Client: The target is an archaeal rubrerythrin family protein: MGKLEDLMLEGMLTELKATLLYAEAEKRATDEGYANVARMFKALSDAEKIHLNLFSRLYYGRDATEEDVENLKGKVGFNVGTTKENLNVCAEVEDETKQYIDAANTAIENGNPGAYVVFTQLAQVGESHANACRNALKHVEKEEDMQPEKIYVCPTCGYIQVGEPPYRCPVCDEPGKNFIKY

My starting design is a 69-residue minibinder: DKELEEKRRKLREMLREIFEFAKEYYPHISESVVLRAFANLQEKSGVSKDEFKKVFRRAWREVMGDDNQ

The two are predicted to dock like this:
Amino acid sequence: MGKLEDLMLEGMLTELKATLLYAEAEKRATDEGYANVARMFKALSDAEKIHLNLFSRLYYGRDATEEDVENLKGKVGFNVGTTKENLNVCAEVEDETKQYIDAANTAIENGNPGAYVVFTQLAQVGESHANACRNALKHVEKEEDMQPEKIYVCPTCGYIQVGEPPYRCPVCDEPGKNFIKY
Amino acid sequence: DKELEEKRRKLREMLREIFEFAKEYYPHISESVVLRAFANLQEKSGVSKDEFKKVFRRAWREVMGDDNQ
Repeated sequence: MGKLEDLMLEGMLTELKATLLYAEAEKRATDEGYANVARMFKALSDAEKIHLNLFSRLYYGRDATEEDVENLKGKVGFNVGTTKENLNVCAEVEDETKQYIDAANTAIENGNPGAYVVFTQLAQVGESHANACRNALKHVEKEEDMQPEKIYVCPTCGYIQVGEPPYRCPVCDEPGKNFIKY
Repeated sequence: DKELEEKRRKLREMLREIFEFAKEYYPHISESVVLRAFANLQEKSGVSKDEFKKVFRRAWREVMGDDNQ
């Protein structure tokens, strides 16, 4: 398997792991009484599924099926912590997005313009996820829920906005009116 | 100066391929957003920042069209 194919597969595994972790983090936040943080984790889980599908389009030429997801689940592992611990994990995934910049360079060296676009865009989206988690963490560190703000996710690239949606997605220019509300 | 012209030609061809992919998967993406995201490509292209922008904008118009003049 070539170096670029390995990076695309690793991208799928990383995003599936995040999808599953944040789904469990939603349940944990609900159980701990952090209803608004739970909504944010639901939004984050859905955003990471969008990323999984972007990598799946590169790797398979199509979106991931339920069978594809089930096969990939056997290759990922994660531990669900407390809400505070899960927010810290989310807040510290920036290194993965910076690794995507290096992968974008590899994509150009291998003549794969699709992989270049996806890696480049997801490096930017990851910052928005980390910022949302850092802001929520400030509240949870005080044993408080985050404010009951609206949460919006770009349906094309998974960019997350807490509060009013932008006029256009700053990552991919998707119109703000198309953002998914949580 | 043939060497510079060849670098610009290769860069333009690569950018056109990138933009064809982006057109399909990111239907609303703008030139300014993509130009910002592609800073690493400029360094690898071997052309100056100003030449990169010129070639980038040309390739963008050839593939995407530019509604925002």

How does it sit on the target?

Consultant: It has no position that can be trusted. Every structure and binding outcome here comes from computation, with nothing measured.

Client: What does F21L, in the binder's first helix, do?

Consultant: Predicted affinity stays about the same. Neither the aromatic ring nor the smaller leucine gives a dependable placement, so there are no contacts to compare. The start remains the running best.

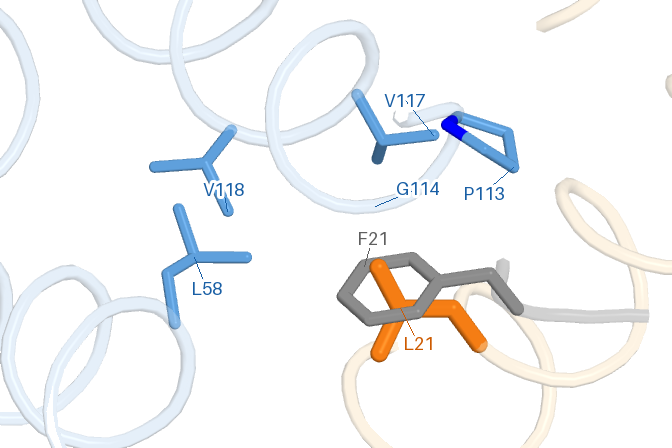
F21L is shown with the old side chain gray, the new one orange, and target L58, P113, G114, V117 and V118 blue. Here and below, any dashes link polar atoms that lie close in one sampled model; the text counts only contacts that most of the models share.

Client: And A37N, in the second helix?

Consultant: It is predicted to boost binding and becomes the running best. The binder now settles into place, with N37 against target T120 and hydrogen bonded to target Q124. An amide offers polar bonds that alanine's methyl cannot, which probably helps locate the helix.

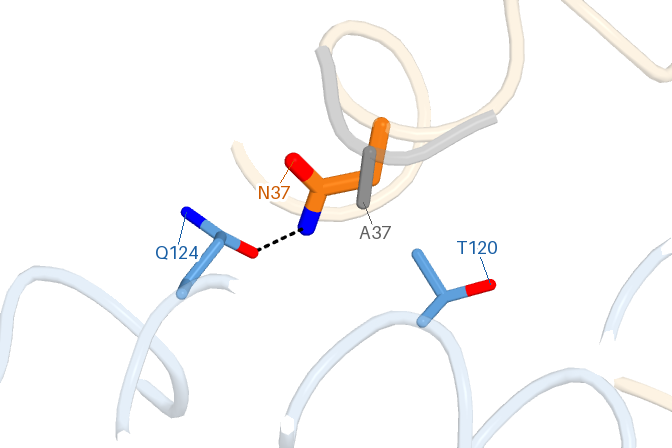
A37N appears beside target T120 and Q124.

Client: What about Y26N in the loop, with V33L in the second helix?

Consultant: This variant scores below the running best. Binder Y26 lay against target V117, Q121 and T156, hydrogen bonding to Q121, while V33 touched target D173. The placement now becomes uncertain. Losing the large ring is a plausible cause, though either swap could be responsible.

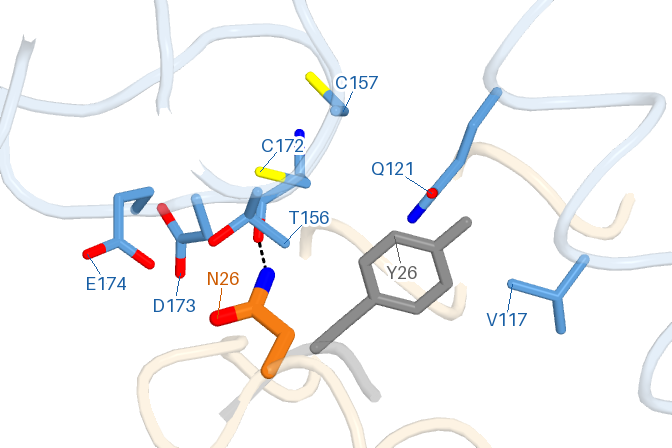
Y26N is drawn with target residues including V117, Q121 and T156.

Client: How does S30P fare in the loop?

Consultant: Predicted affinity decreases. Binder S30 hydrogen bonds to target D173 through both backbone and side chain. Proline has neither a backbone NH nor a hydroxyl, which may explain why the variant has no reliable docking.

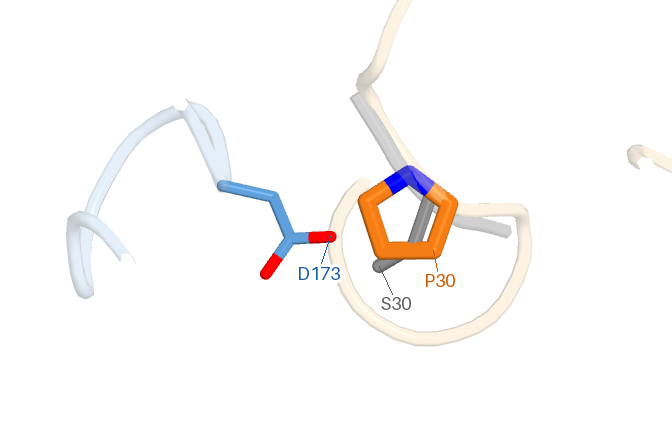
S30P is shown next to target D173.

Client: Suppose loop swap I29V comes with F38L in the second helix?

Consultant: The pair scores about level, and neither is kept. Binder V29 still meets target C172, and L38 still meets target Y116. In this design, smaller hydrophobic side chains seem able to do the same work.

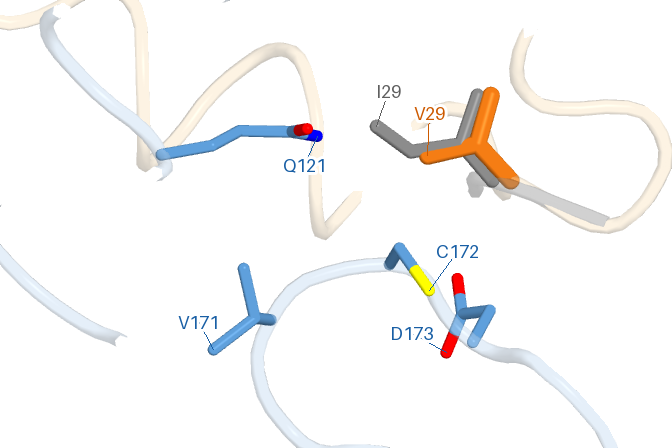
I29V sits among target Q121, V171, C172 and D173.

Client: What if F21L returns, alongside H28V in the loop?

Consultant: Together they are predicted to diminish binding. Binder F21 covered target L58, G114, V117 and V118, and H28 rested on target E174 and P175. The variant loses its defined position. Leucine may cover that hydrophobic patch less well, but its effect cannot be separated from the loop change.

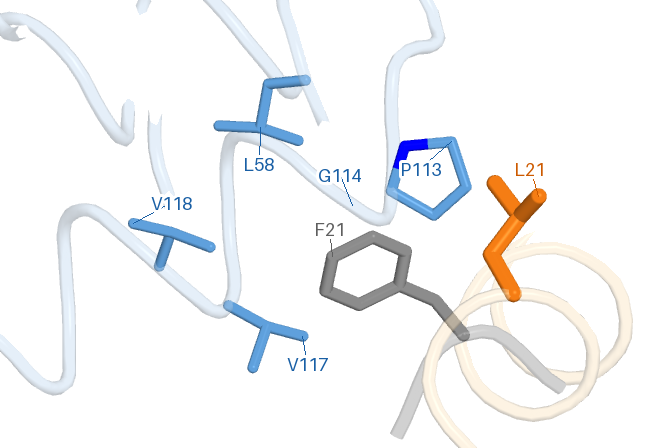
F21L is overlaid on the earlier design's pose, near target L58, P113, G114, V117 and V118.

Client: And I29R in the loop?

Consultant: It scores below the running best. Isoleucine leaned on target C172, whereas arginine leaves the docking unresolved. Since valine was tolerated, the site probably suits a compact nonpolar group better than a long, charged one.

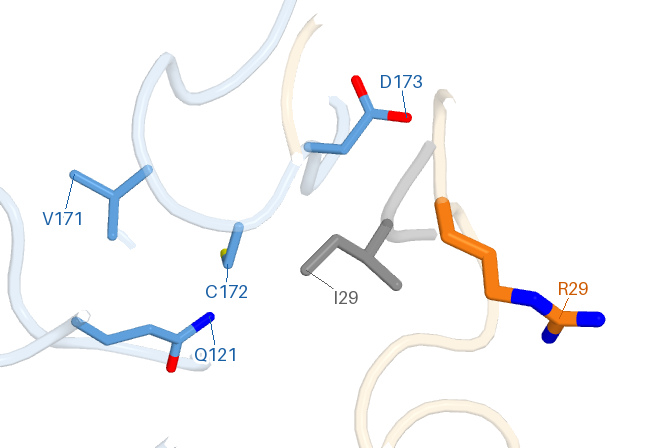
I29R is pictured with target Q121, V171, C172 and D173.

Client: What comes of E17V in the first helix plus P27H in the loop?

Consultant: Predicted affinity decreases. Binder E17 lay against target P113, while P27 only grazed target T156 and E174. No convincing arrangement survives. Proline's rigidity might help shape the loop, but neither swap is isolated here.

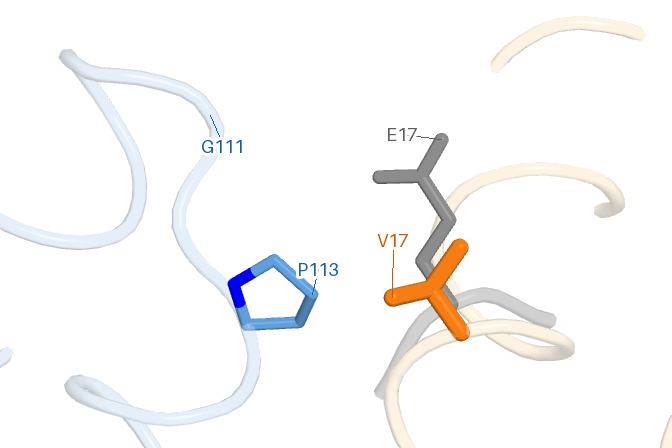
E17V appears near target G111 and P113.

Client: How about Y26F and H28A, both in the loop?

Consultant: Predicted affinity increases greatly, making this the running best. Without the hydroxyl, binder F26 gives up the hydrogen bond to target Q121, yet keeps its neighbours and adds target L54, C157 and C172. A28 touches target D173 instead of E174 and P175.

Elsewhere, binder N37 gains a hydrogen bond to target Q121, Y25 reaches target V118, and F21 trades target L58, V117 and V118 for P113. A nonpolar ring with a smaller residue nearby may let the loop nestle closer, though the credit belongs to the pair.

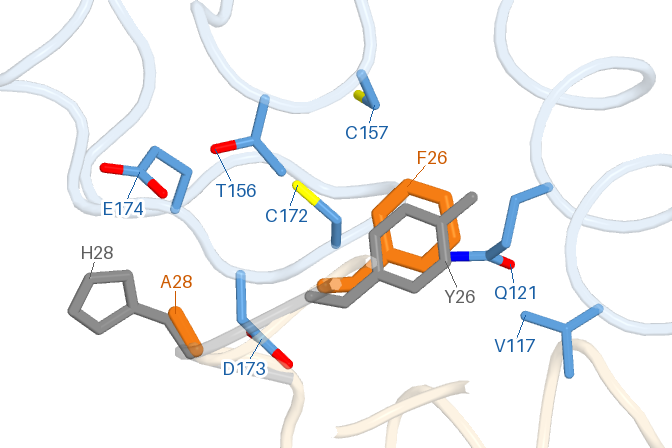
Y26F and H28A are shown with target V117, Q121, T156, C157, C172, D173 and E174.

Client: What does E17Q do in the first helix?

Consultant: Predicted binding is essentially unchanged, so E17 stays. Glutamine touches target P113 just as glutamate does, suggesting the charge matters little. New contacts elsewhere, including a salt bridge from binder K44 to target E109, bring no evident benefit.

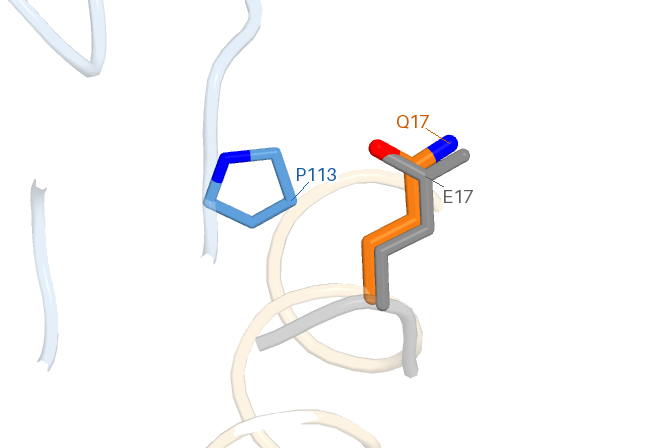
E17Q is drawn beside target P113.

Client: And A22R with L41M, one in each of those helices?

Consultant: The variant scores far below the running best. Binder A22 just brushed target V117, and L41 sat against target I108 and Y116. Now the binder cannot be placed reliably. Arginine may crowd a tight space, or flexible methionine may fit less well than leucine.

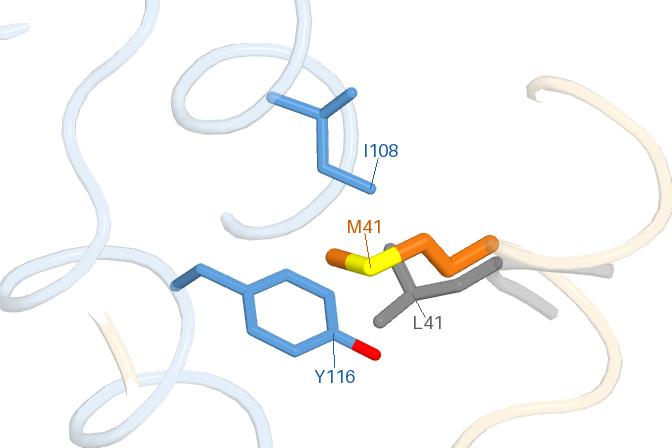
L41M appears with target I108 and Y116.

Client: What about V33R in the second helix?

Consultant: Predicted affinity holds steady, and V33 is retained. Valine touched target D173; arginine adds a salt bridge there, contacts target P170 and V171, and hydrogen bonds to the P170 backbone. However, binder R36 loses its own bond to that backbone, so gain and loss may cancel.

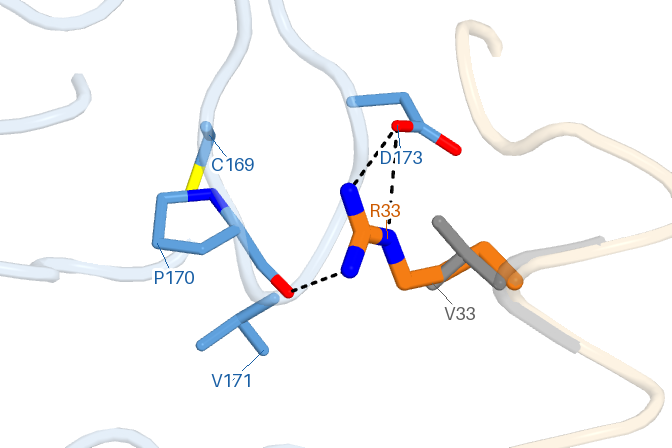
V33R is shown among target C169, P170, V171 and D173.

Client: How do I18V in the first helix and K44I in the second fare together?

Consultant: They are predicted to boost binding, and both enter the running best. Binder V18 keeps target Y116 but lets go of P113. K44 rested on target N105, whereas I44 only skims N105 and I108. These lighter contacts don't explain the gain.

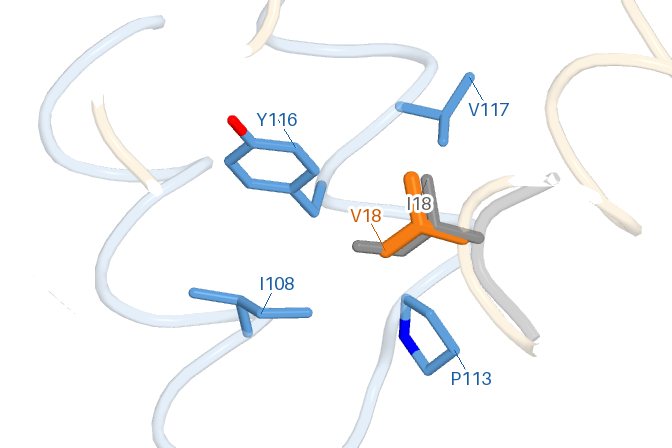
I18V is pictured near target I108, P113, Y116 and V117.

Client: What happens with F38L on its own now?

Consultant: Predicted affinity decreases sharply. Binder F38 spans target Y116, V117, T120 and Q121, while leucine reaches only Y116. The first helix's contacts also shift, with Y25 losing target L58 and V118. When this swap was tolerated alongside I29V, F38 touched only Y116, so the ring seems to have grown important as the interface changed.

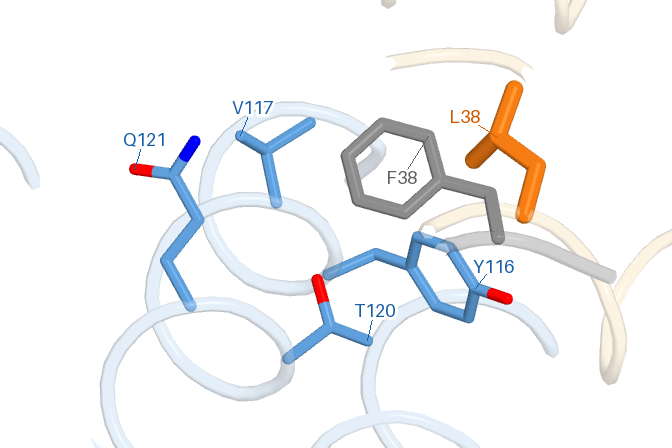
F38L is drawn with target Y116, V117, T120 and Q121.

Client: And L41A, a turn further along?

Consultant: It is predicted to diminish binding greatly. Binder L41 presses against target Y116, which alanine can hardly reach. Hydrophobic bulk against that ring appears to matter.

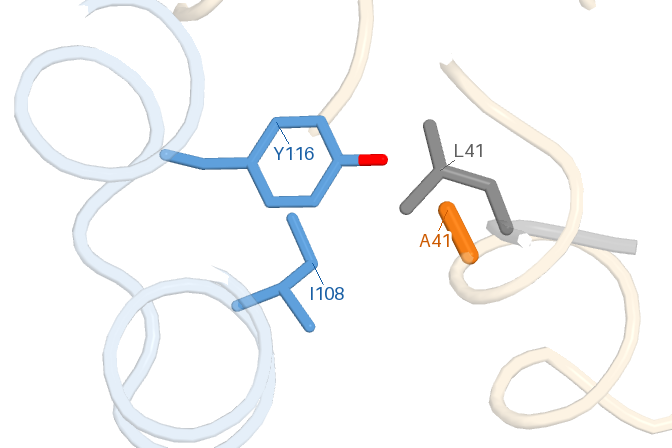
L41A is shown beside target I108 and Y116.

Client: What about F26I in the loop with N37H in the second helix?

Consultant: That scores far below the running best. Binder F26 fitted among target L54, V117, Q121, T156, C157 and C172, and N37 hydrogen bonded to target Q121 and the V171 backbone. The variant has no trustworthy placement. Branched isoleucine may fill the ring's space poorly, and histidine may miss the amide's bonding geometry, but their shares are unknown.

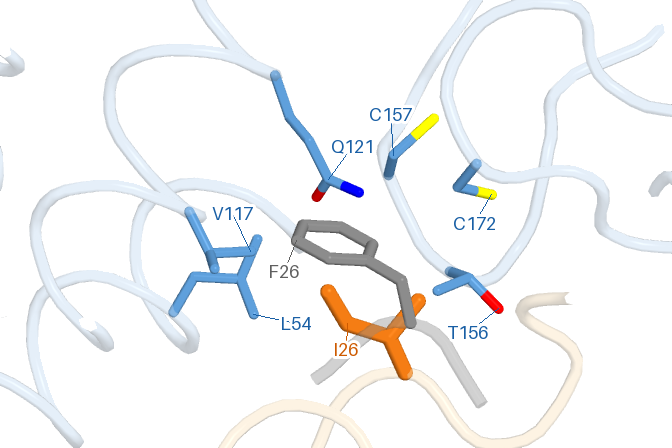
F26I appears among target L54, V117, Q121, T156, C157 and C172.

Client: Which design comes out best overall?

Consultant: The one carrying I18V, Y26F, H28A, A37N and K44I, which scores far above the start and has a confidently predicted interface: DKELEEKRRKLREMLREVFEFAKEYFPAISESVVLRNFANLQEISGVSKDEFKKVFRRAWREVMGDDNQ

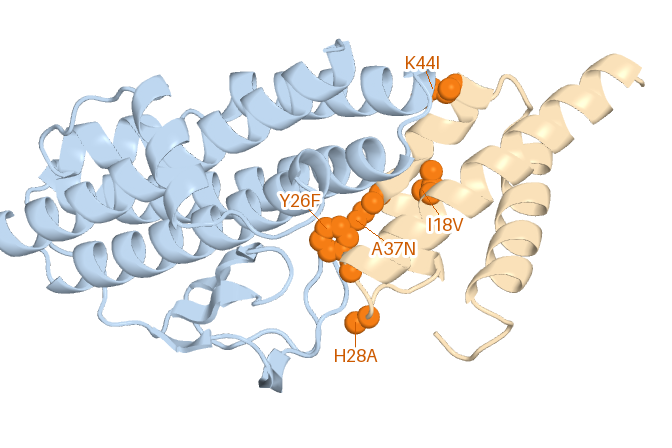
The whole final complex shows the target pale blue, the binder pale orange, and side chains that differ from the start as orange spheres.

Client: So what does this target want from a binder?

Consultant: The predictions favor a hydrophobic centre: phenylalanine at binder position 26 reaching target L54, V117 and C172, another at 38 across target Y116 to Q121, and leucine at 41 on target Y116. Binder F21 and Y25 extend that aromatic cover. They also favor well-placed polar groups, with binder N37 bonding to target Q121 and V171, and S30 to target D173, beside a compact nonpolar residue at binder position 29.

They argue against shrinking binder residues 38 or 41, proline at 30, and arginine at 29. Non-aromatic residues at 26 and arginine at 22 also look risky, though that evidence comes from paired swaps. Added salt bridges around the edge bring no predicted gain.